The target is an archaeal zinc-binding protein: MVRNVNENSQKENEKEILLVSCSGASNTGTLSDCVVRELVNENPKKYKLLCLPALALGRKNAMESLKNASHIIVLDGCAMKCATQILQEKGRSPDVSIELAKDCGIKKNMIPTCEKEDVKKIKELVKRATENW

The starting binder is a nanobody: QVQLQESGGGLVQAGGSLRLSCVASGRLSSDIVMVWFRQAPGKERKFVAAIDESQTLYAESVKGRFTISRDNAKNTVHLQMNSLKPEDTAVYYCHSYDTPTRASYWGKGTQVTVSS

Co-folded model of the target and the binder:
């Protein structure tokens, strides 16, 4: 007896968390990308990555992911909050939003790398926020 | 084992403020994440705010109104709640998570009631 349950479980009890990052050119934009990709790689059944350019263009699969997500977490690198704005233009507000420069006290620069310790700490904060999800 | 005790809840009118405190019986090292959750009657427990050594994270519904802070000398975490709304009515729970050991603990909660 194997597996018809798996086809249906995705609809009824998946607590999918859609992760959205600005993935911009700065260190904090890069950090947003690093954090979300590590979360998805660690637990791909819980965390799903949204393709932000596809959402901005209104592509069908991105819009469906947005519509079907139980929860949405947005990481923006700076006060421009481009990822948040795109999400809101498409009709959804995030459940959690992070402005990395402000909320995590990381000085923005244009070096497109992410520090391992920053990734580790922010990843843990997201995991704690989603513990009950 | 860590014990957590919340305080500072109560009845307040909409627009008002409350300051919650959570005192931990053990040390709040830099590897501990402290979290506030809340649970309204008949609802699931929802994330409110988290703080590690210095970085913070907020639920969108409270961002700009609530401030989480940490006083390691007193093993205490605070939640300053401003511009309270009736939808903030809930039992507020303090939660600690020790990252290296994955040990987690919950307080017993403190009631916050916001009247319109």
């Amino acid at each position: 007896m194997v597996r018809n349950v798996n086809e249906n479980s995705q609809k009824e009890n998946e607590k999918e968390i859609l992760l959205v990052s600005c993935s911009g050119a700065s260190n904090t934009g890069t950090l947003s990308d690093c954090v979300v990709r590590e979360l998805v790689n660690e637990n791909p059944k819980k965390y799903k990555l949204l393709c932000l350019p596809a959402l901005a263009l209104g592509r069908k699969n991105a819009m469906e992911s947005l519509k079907n997500a139980s929860h949405i977490i947005v990481l923006d690198g700076c006060a421009m909050k481009c990822a948040t704005q795109i999400l809101q233009e498409k009709g959804r507000s995030p459940d959690v939003s992070i402005e990395l420069a402000k909320d995590c006290g990381i000085k923005k620069n244009m070096i497109p790398t992410c520090e391992k310790e920053d990734v580790k700490k922010i990843k843990e904060l997201v995991k704690r926020a989603t513990e009950n999800w | 084992q860590v014990q957590l005790q919340e305080s500072g809840g109560g009845l307040v009118q909409a627009g008002g403020s409350l300051r919650l405190s959570c005192v931990a019986s053990g040390r709040l090292s830099s590897d501990i994440v402290m979290v506030w959750f809340r649970q309204a009657p008949g609802k699931e427990r929802k994330f409110v705010a988290a703080i590690d050594e210095s970085q913070t994270l907020y639920a969108e519904s409270v961002k700009g109104r609530f401030t989480i802070s940490r006083d390691n000398a007193k093993n205490t975490v605070h939640l300053q709640m401003n511009s309270l709304k009736p939808e903030d009515t809930a039992v507020y729970y303090c939660h600690s998570y020790d990252t290296p050991t994955r040990a987690s603990y919950w307080g017993k909660g403190t009631q916050v009631t916001v009247s319109s």

The site pairs a target strand, Val96 to Glu99, with a helix bearing Lys121, Glu124, Leu125 and Arg128. The nanobody's CDR2 loop bridges the two, CDR1 and CDR3 meet the helix, and framework residues hydrogen-bond to target Asp95 and Ser97. Numbering runs sequentially along each chain rather than by an antibody scheme.

Nothing here is assayed; all structures and effects on binding are model predictions. Each mutant makes its swaps in the reference, the best nanobody so far, and is compared with it.

## Mutant 1

In p.Asp52Trp + p.Tyr97Arg, the outgoing CDR2 aspartate grazes target Lys121 and Leu125, and the CDR3 tyrosine rests on target Arg128. The mutant comes out far behind in the prediction. No reliable pose emerges, leaving the cause unclear.

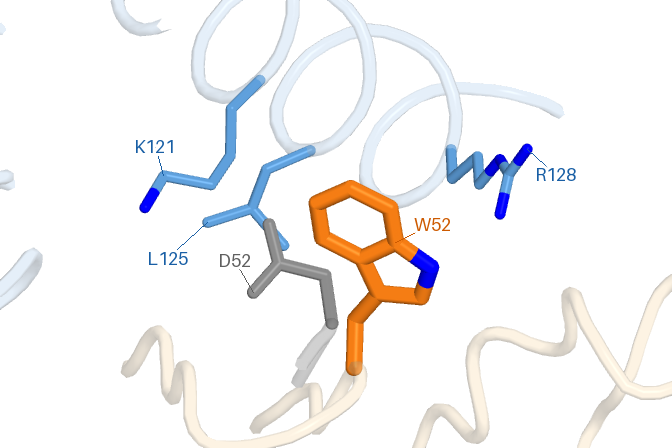
Position 52 in p.Asp52Trp, with the old side chain gray, the new one orange, and target Lys121, Leu125 and Arg128 blue. Each close-up shows one of several predicted models, with close polar atoms joined by dashes; the text goes by what most predictions agree on, which may be fewer bonds.

## Mutant 2

The CDR2 pair p.Asp52Arg + p.Tyr58Trp replaces the same aspartate and a tyrosine that brushes target Val96 and Ser97. It is computed to be strongly unfavorable. The nanobody cannot be placed with confidence, and neither swap can be blamed alone.

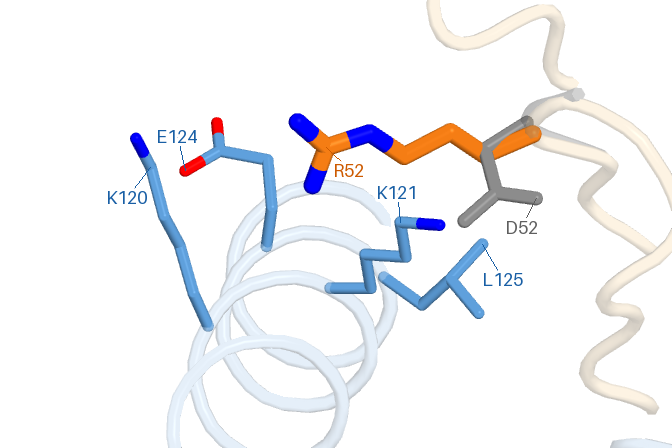
The p.Asp52Arg swap beside target Lys120, Lys121, Glu124 and Leu125.

## Mutant 3

With p.Thr56Tyr + p.Tyr97Ile, CDR2 changes a threonine skimming target Asp103, and CDR3 the ring against target Arg128. The pair is expected to reduce affinity sharply. There is no dependable complex to explain why.

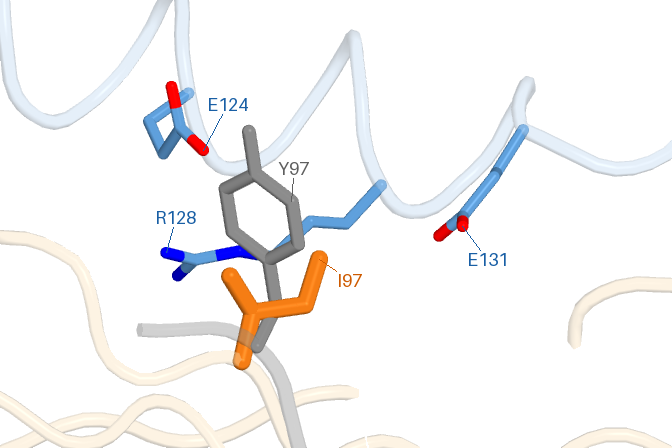
The p.Tyr97Ile swap with target Glu124, Arg128 and Glu131.

## Mutant 4

Both swaps in p.Leu57Ser + p.Ala59Leu lie in CDR2. Leu57 nestles against target Val96, Ile98 and Leu125, while Ala59 grazes target Asp95 and Val96. The prediction puts this mutant far behind. Its pose is uncertain, but a small polar serine would plausibly leave that hydrophobic patch uncovered.

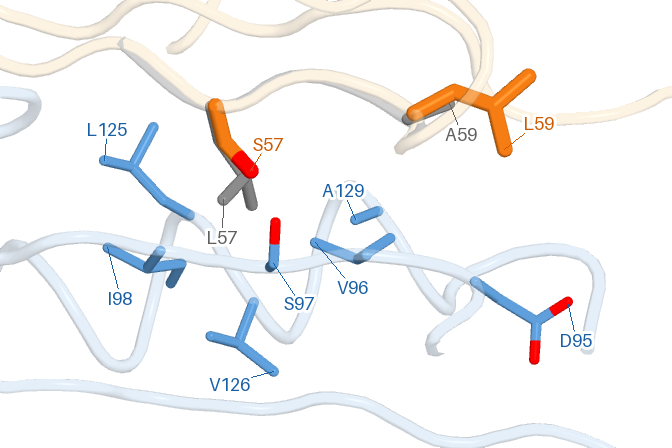
The p.Leu57Ser + p.Ala59Leu pair overlaid on the reference pose, near target Val96, Ile98 and Leu125.

## Mutant 5

In CDR3, p.His95Arg replaces a histidine hydrogen-bonded to target Glu131. The swap is computed to be unfavorable. Arginine forms a salt bridge with Glu131 but approaches target Arg128, which loses its contact with binder Val35. Repulsion may outweigh the new ion pair.

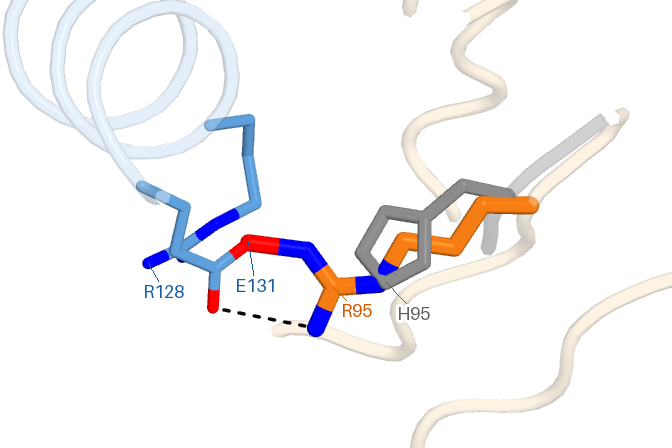
The p.His95Arg swap with target Arg128 and Glu131.

## Mutant 6

The swap p.Ser104Asn changes a CDR3 serine with no stable target contact. Predicted affinity is essentially unchanged, and the starting design remains the reference. Asparagine finds no steady partner either, which probably explains the indifference.

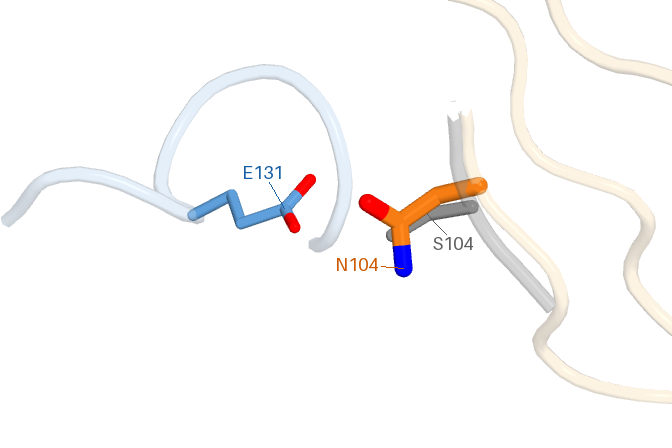
The p.Ser104Asn swap and target Glu131.

## Mutant 7

In CDR2, p.Glu53Asp + p.Gln55Phe alters a glutamate salt-bridged to target Lys121 and a glutamine lying against target Cys104. The mutant comes out ahead in the prediction and becomes the reference.

Asp53 keeps the bridge, while Phe55 contacts target Cys104, Ile106, Asp118, Lys121 and Ile122. Binder Asp52 also settles against Lys121, though binder Phe37 leaves target Asn132. The ring probably helps by burying nonpolar surface, but the shorter acid may contribute too.

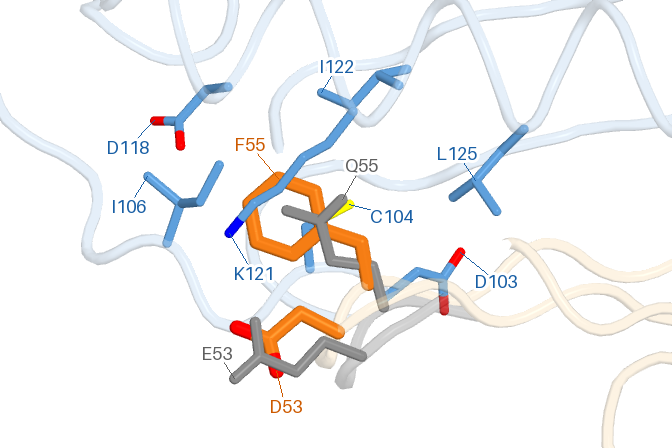
The p.Glu53Asp + p.Gln55Phe pair with target Cys104, Ile106, Asp118, Lys121 and Ile122.

## Mutant 8

Alone this time, p.Asp52Arg replaces an aspartate now resting on target Lys121 and Leu125. It is expected to enhance affinity and is carried forward. Arginine lies along Lys121, despite the like charge of target Lys120 nearby. Packing by its long side chain may compensate, though the contacts do not clearly explain the gain.

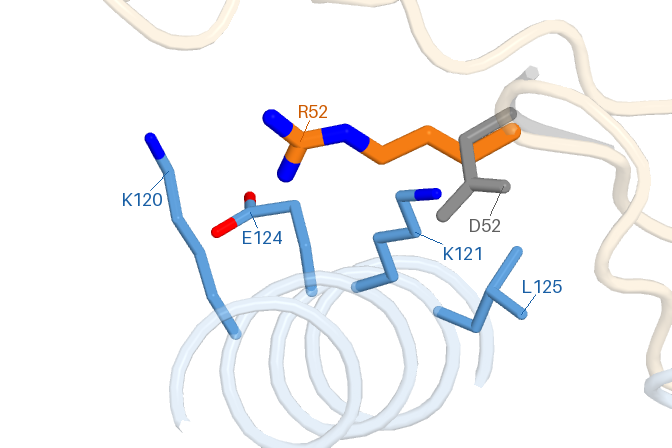
The p.Asp52Arg swap amid target Lys120, Lys121, Glu124 and Leu125.

## Mutant 9

The pair p.Val35Tyr + p.Phe55Asn changes a CDR1 valine touching target Arg128 and the ring in the pocket around target Ile106 and Ile122. The computed effect is strongly unfavorable, with no trustworthy pose. Crowding at 35 or lost hydrophobic packing at 55 could be responsible.

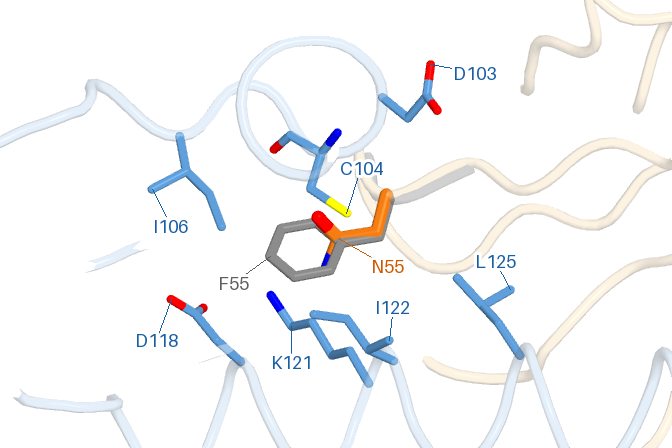
The p.Phe55Asn swap overlaid on the reference pose, near target Cys104, Ile106 and Ile122.

## Mutant 10

In p.Asp53Ala + p.Phe55Leu, the acid paired with target Lys121 changes along with the same pocket ring. A large reduction in affinity is expected. Ala53 has no lasting contact, Leu55 reaches only target Cys104, and binder Thr56 loses its hydrogen bonds to target Asp103. The missing salt bridge and emptier pocket may both matter.

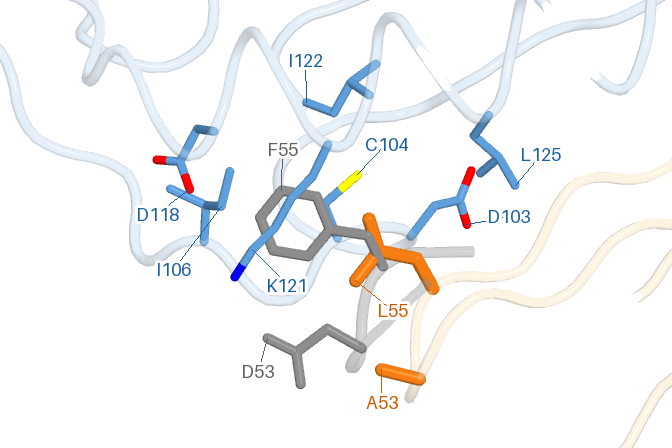
The p.Asp53Ala + p.Phe55Leu pair with target Cys104, Ile106 and Lys121.

## Mutant 11

The swaps p.Tyr58Trp + p.Asp98His replace the CDR2 tyrosine brushing target Val96 and Ser97 and a CDR3 aspartate without a steady partner. The pair is computed to be favorable and joins the reference.

Trp58 makes a backbone-to-backbone hydrogen bond with Ser97, while binder Lys63 loses its bond to that backbone. Tryptophan may position the main chain better, although His98 could contribute. Both swaps from mutant 2 are now present, suggesting that their effect depends on the surrounding sequence.

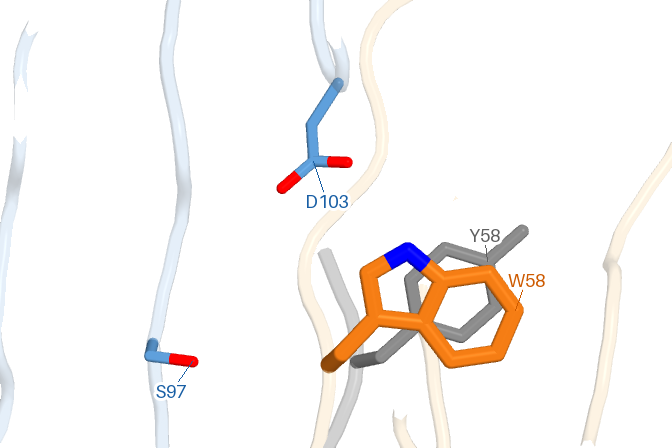
The p.Tyr58Trp swap with target Ser97 and Asp103.

## Mutant 12

In CDR2, p.Ala50Pro replaces an alanine just reaching target Leu125. This mutant falls far behind in the prediction. Proline presses against Leu125, but target Asp103 loses a hydrogen bond from binder Thr56 and its salt bridge with binder Lys63. The rigid ring may distort the loop.

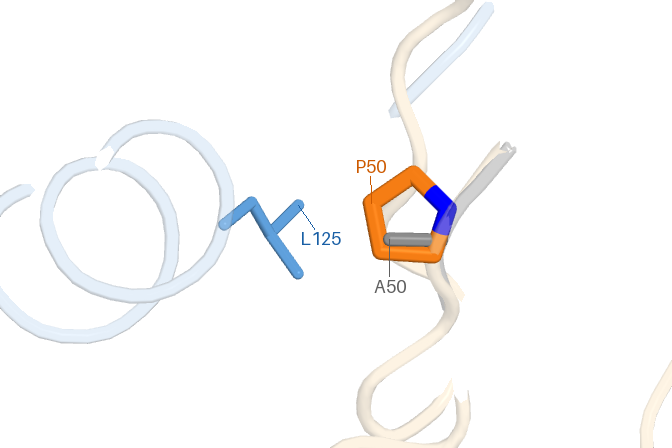
The p.Ala50Pro swap beside target Leu125.

## Mutant 13

With p.Phe55Trp + p.Leu57Tyr, CDR2 changes its pocket ring and the leucine against target Val96, Ile98, Leu125 and Val126. Affinity is expected to drop steeply. No convincing pose is found, perhaps because one or both larger side chains cannot fit.

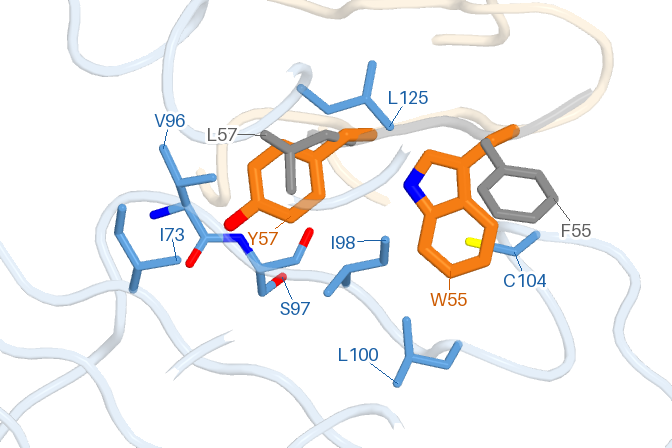
The p.Phe55Trp + p.Leu57Tyr pair overlaid on the reference pose, near target Val96, Ile98, Cys104 and Leu125.

## Mutant 14

The single swap p.Phe55Ile replaces the ring spanning target Cys104, Ile106, Asp118, Lys121 and Ile122. It is computed to be highly unfavorable. Isoleucine touches target Cys104, Lys121 and Leu125 but misses the rest of the pocket. Hydrophobicity alone seems insufficient without phenylalanine's reach and flat shape.

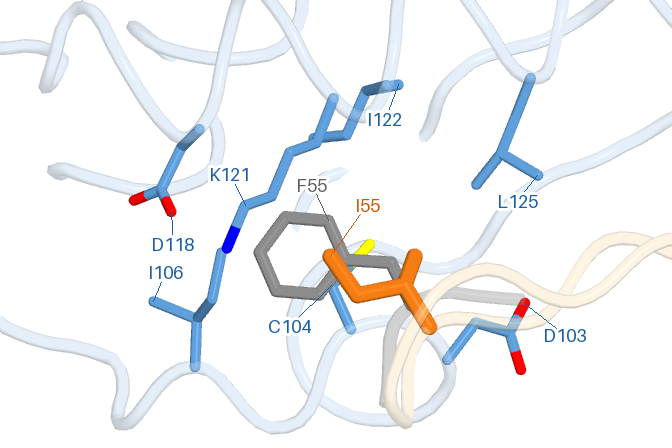
The p.Phe55Ile swap with target Cys104, Ile106, Lys121, Ile122 and Leu125.

## Mutant 15

In p.Thr56Lys + p.Tyr97Lys, the outgoing threonine hydrogen-bonds to the backbone of target Asp103, and the tyrosine lies across target Glu124 and Arg128. The prediction leaves the mutant far behind. Lys56 keeps only the main-chain bond, Lys97 trades packing for a salt bridge with target Glu131, and binder Trp58 loses its bond to target Ser97. New charge pairing apparently cannot repay these losses.

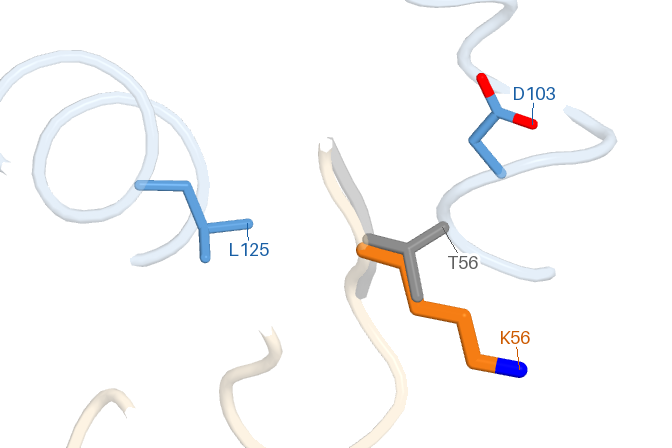
The p.Thr56Lys swap with target Asp103 and Leu125.

## Mutant 16

The pair p.Ala59Leu + p.Tyr97Leu replaces the alanine grazing target Asp95 and Val96 and the tyrosine on target Glu124 and Arg128. It is expected to reduce affinity. Both leucines keep their predecessors' partners, while binder Arg102 pairs with Glu124 but nears the positive Arg128. These contacts offer no clear explanation.

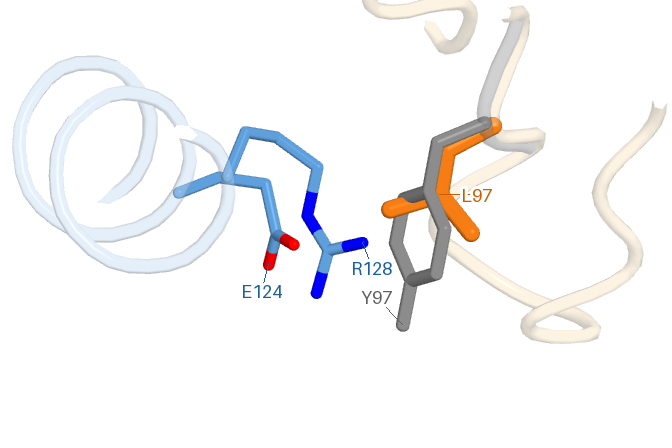
The p.Tyr97Leu swap with target Glu124 and Arg128.

## Mutant 17

Two residues resting on target Arg128 change in p.Val35Ile + p.Tyr97Asn. The mutant comes out far behind in the prediction. Both replacements still touch Arg128, and Asn97 hydrogen-bonds to target Glu131, but neither it nor binder Thr99 covers target Glu124. Reduced CDR3 packing may be responsible, though Ile35 could share the blame.

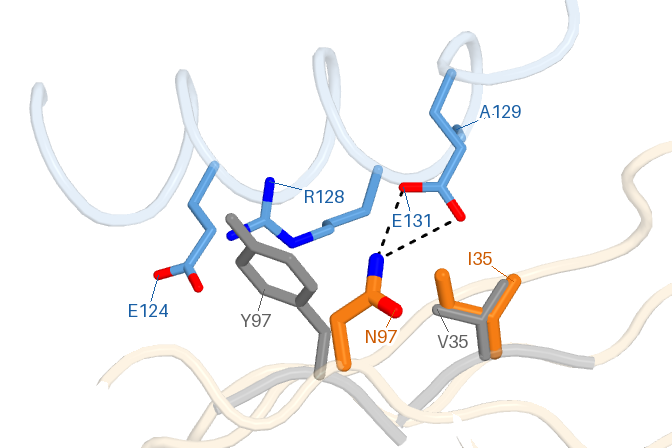
The p.Val35Ile + p.Tyr97Asn pair with target Glu124, Arg128, Ala129 and Glu131.

## Mutant 18

The swap p.Tyr97Asp puts an acid in place of the ring on target Glu124 and Arg128. The computed result is unfavorable. Aspartate gains a salt bridge to Arg128 but sits near the negative target Glu131, and both it and binder Thr99 miss Glu124. Repulsion and lost packing probably outweigh the bridge.

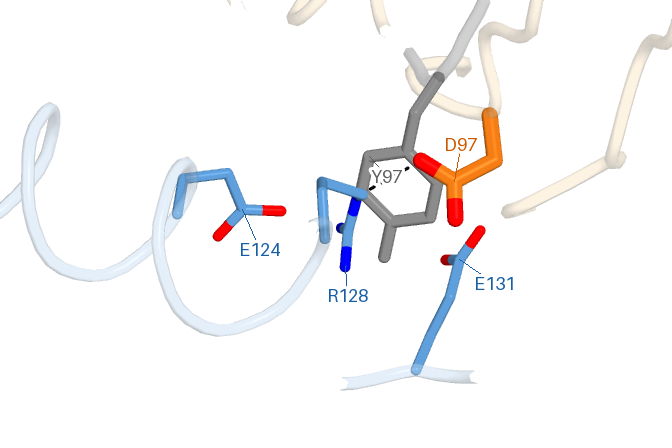
The p.Tyr97Asp swap with target Glu124, Arg128 and Glu131.

## The final design

Mutant 11 is the best overall, far ahead of the start in the prediction and with a confidently modelled interface. It carries p.Asp52Arg + p.Glu53Asp + p.Gln55Phe + p.Tyr58Trp + p.Asp98His.

Its sequence is: QVQLQESGGGLVQAGGSLRLSCVASGRLSSDIVMVWFRQAPGKERKFVAAIRDSFTLWAESVKGRFTISRDNAKNTVHLQMNSLKPEDTAVYYCHSYHTPTRASYWGKGTQVTVSS

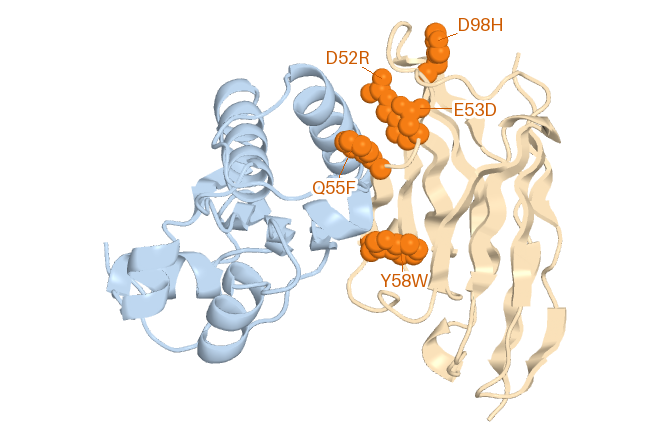
The final complex, with the target pale blue, the binder pale orange, and side chains that differ from the start as orange spheres.

The predictions favor an interface centered on CDR2: phenylalanine at 55 in the pocket around target Ile106 and Ile122, and leucine at 57 between strand and helix. Target Lys121 suits an acid at binder position 53 and, in this setting, arginine at 52. Binder Thr56, Trp58 and Glu60 supply backbone hydrogen bonds to target Asp103, Ser97 and Asp95, respectively. Over target Glu124 and Arg128, tyrosine remains preferred at binder position 97, although only aspartate is tried there alone.

The predictions disfavor smaller aliphatic residues at 55, enlarging 55 and 57 together, proline at 50 and arginine at 95. Among this helix's mixed charges, they favor keeping broad packing over trading it for another salt bridge.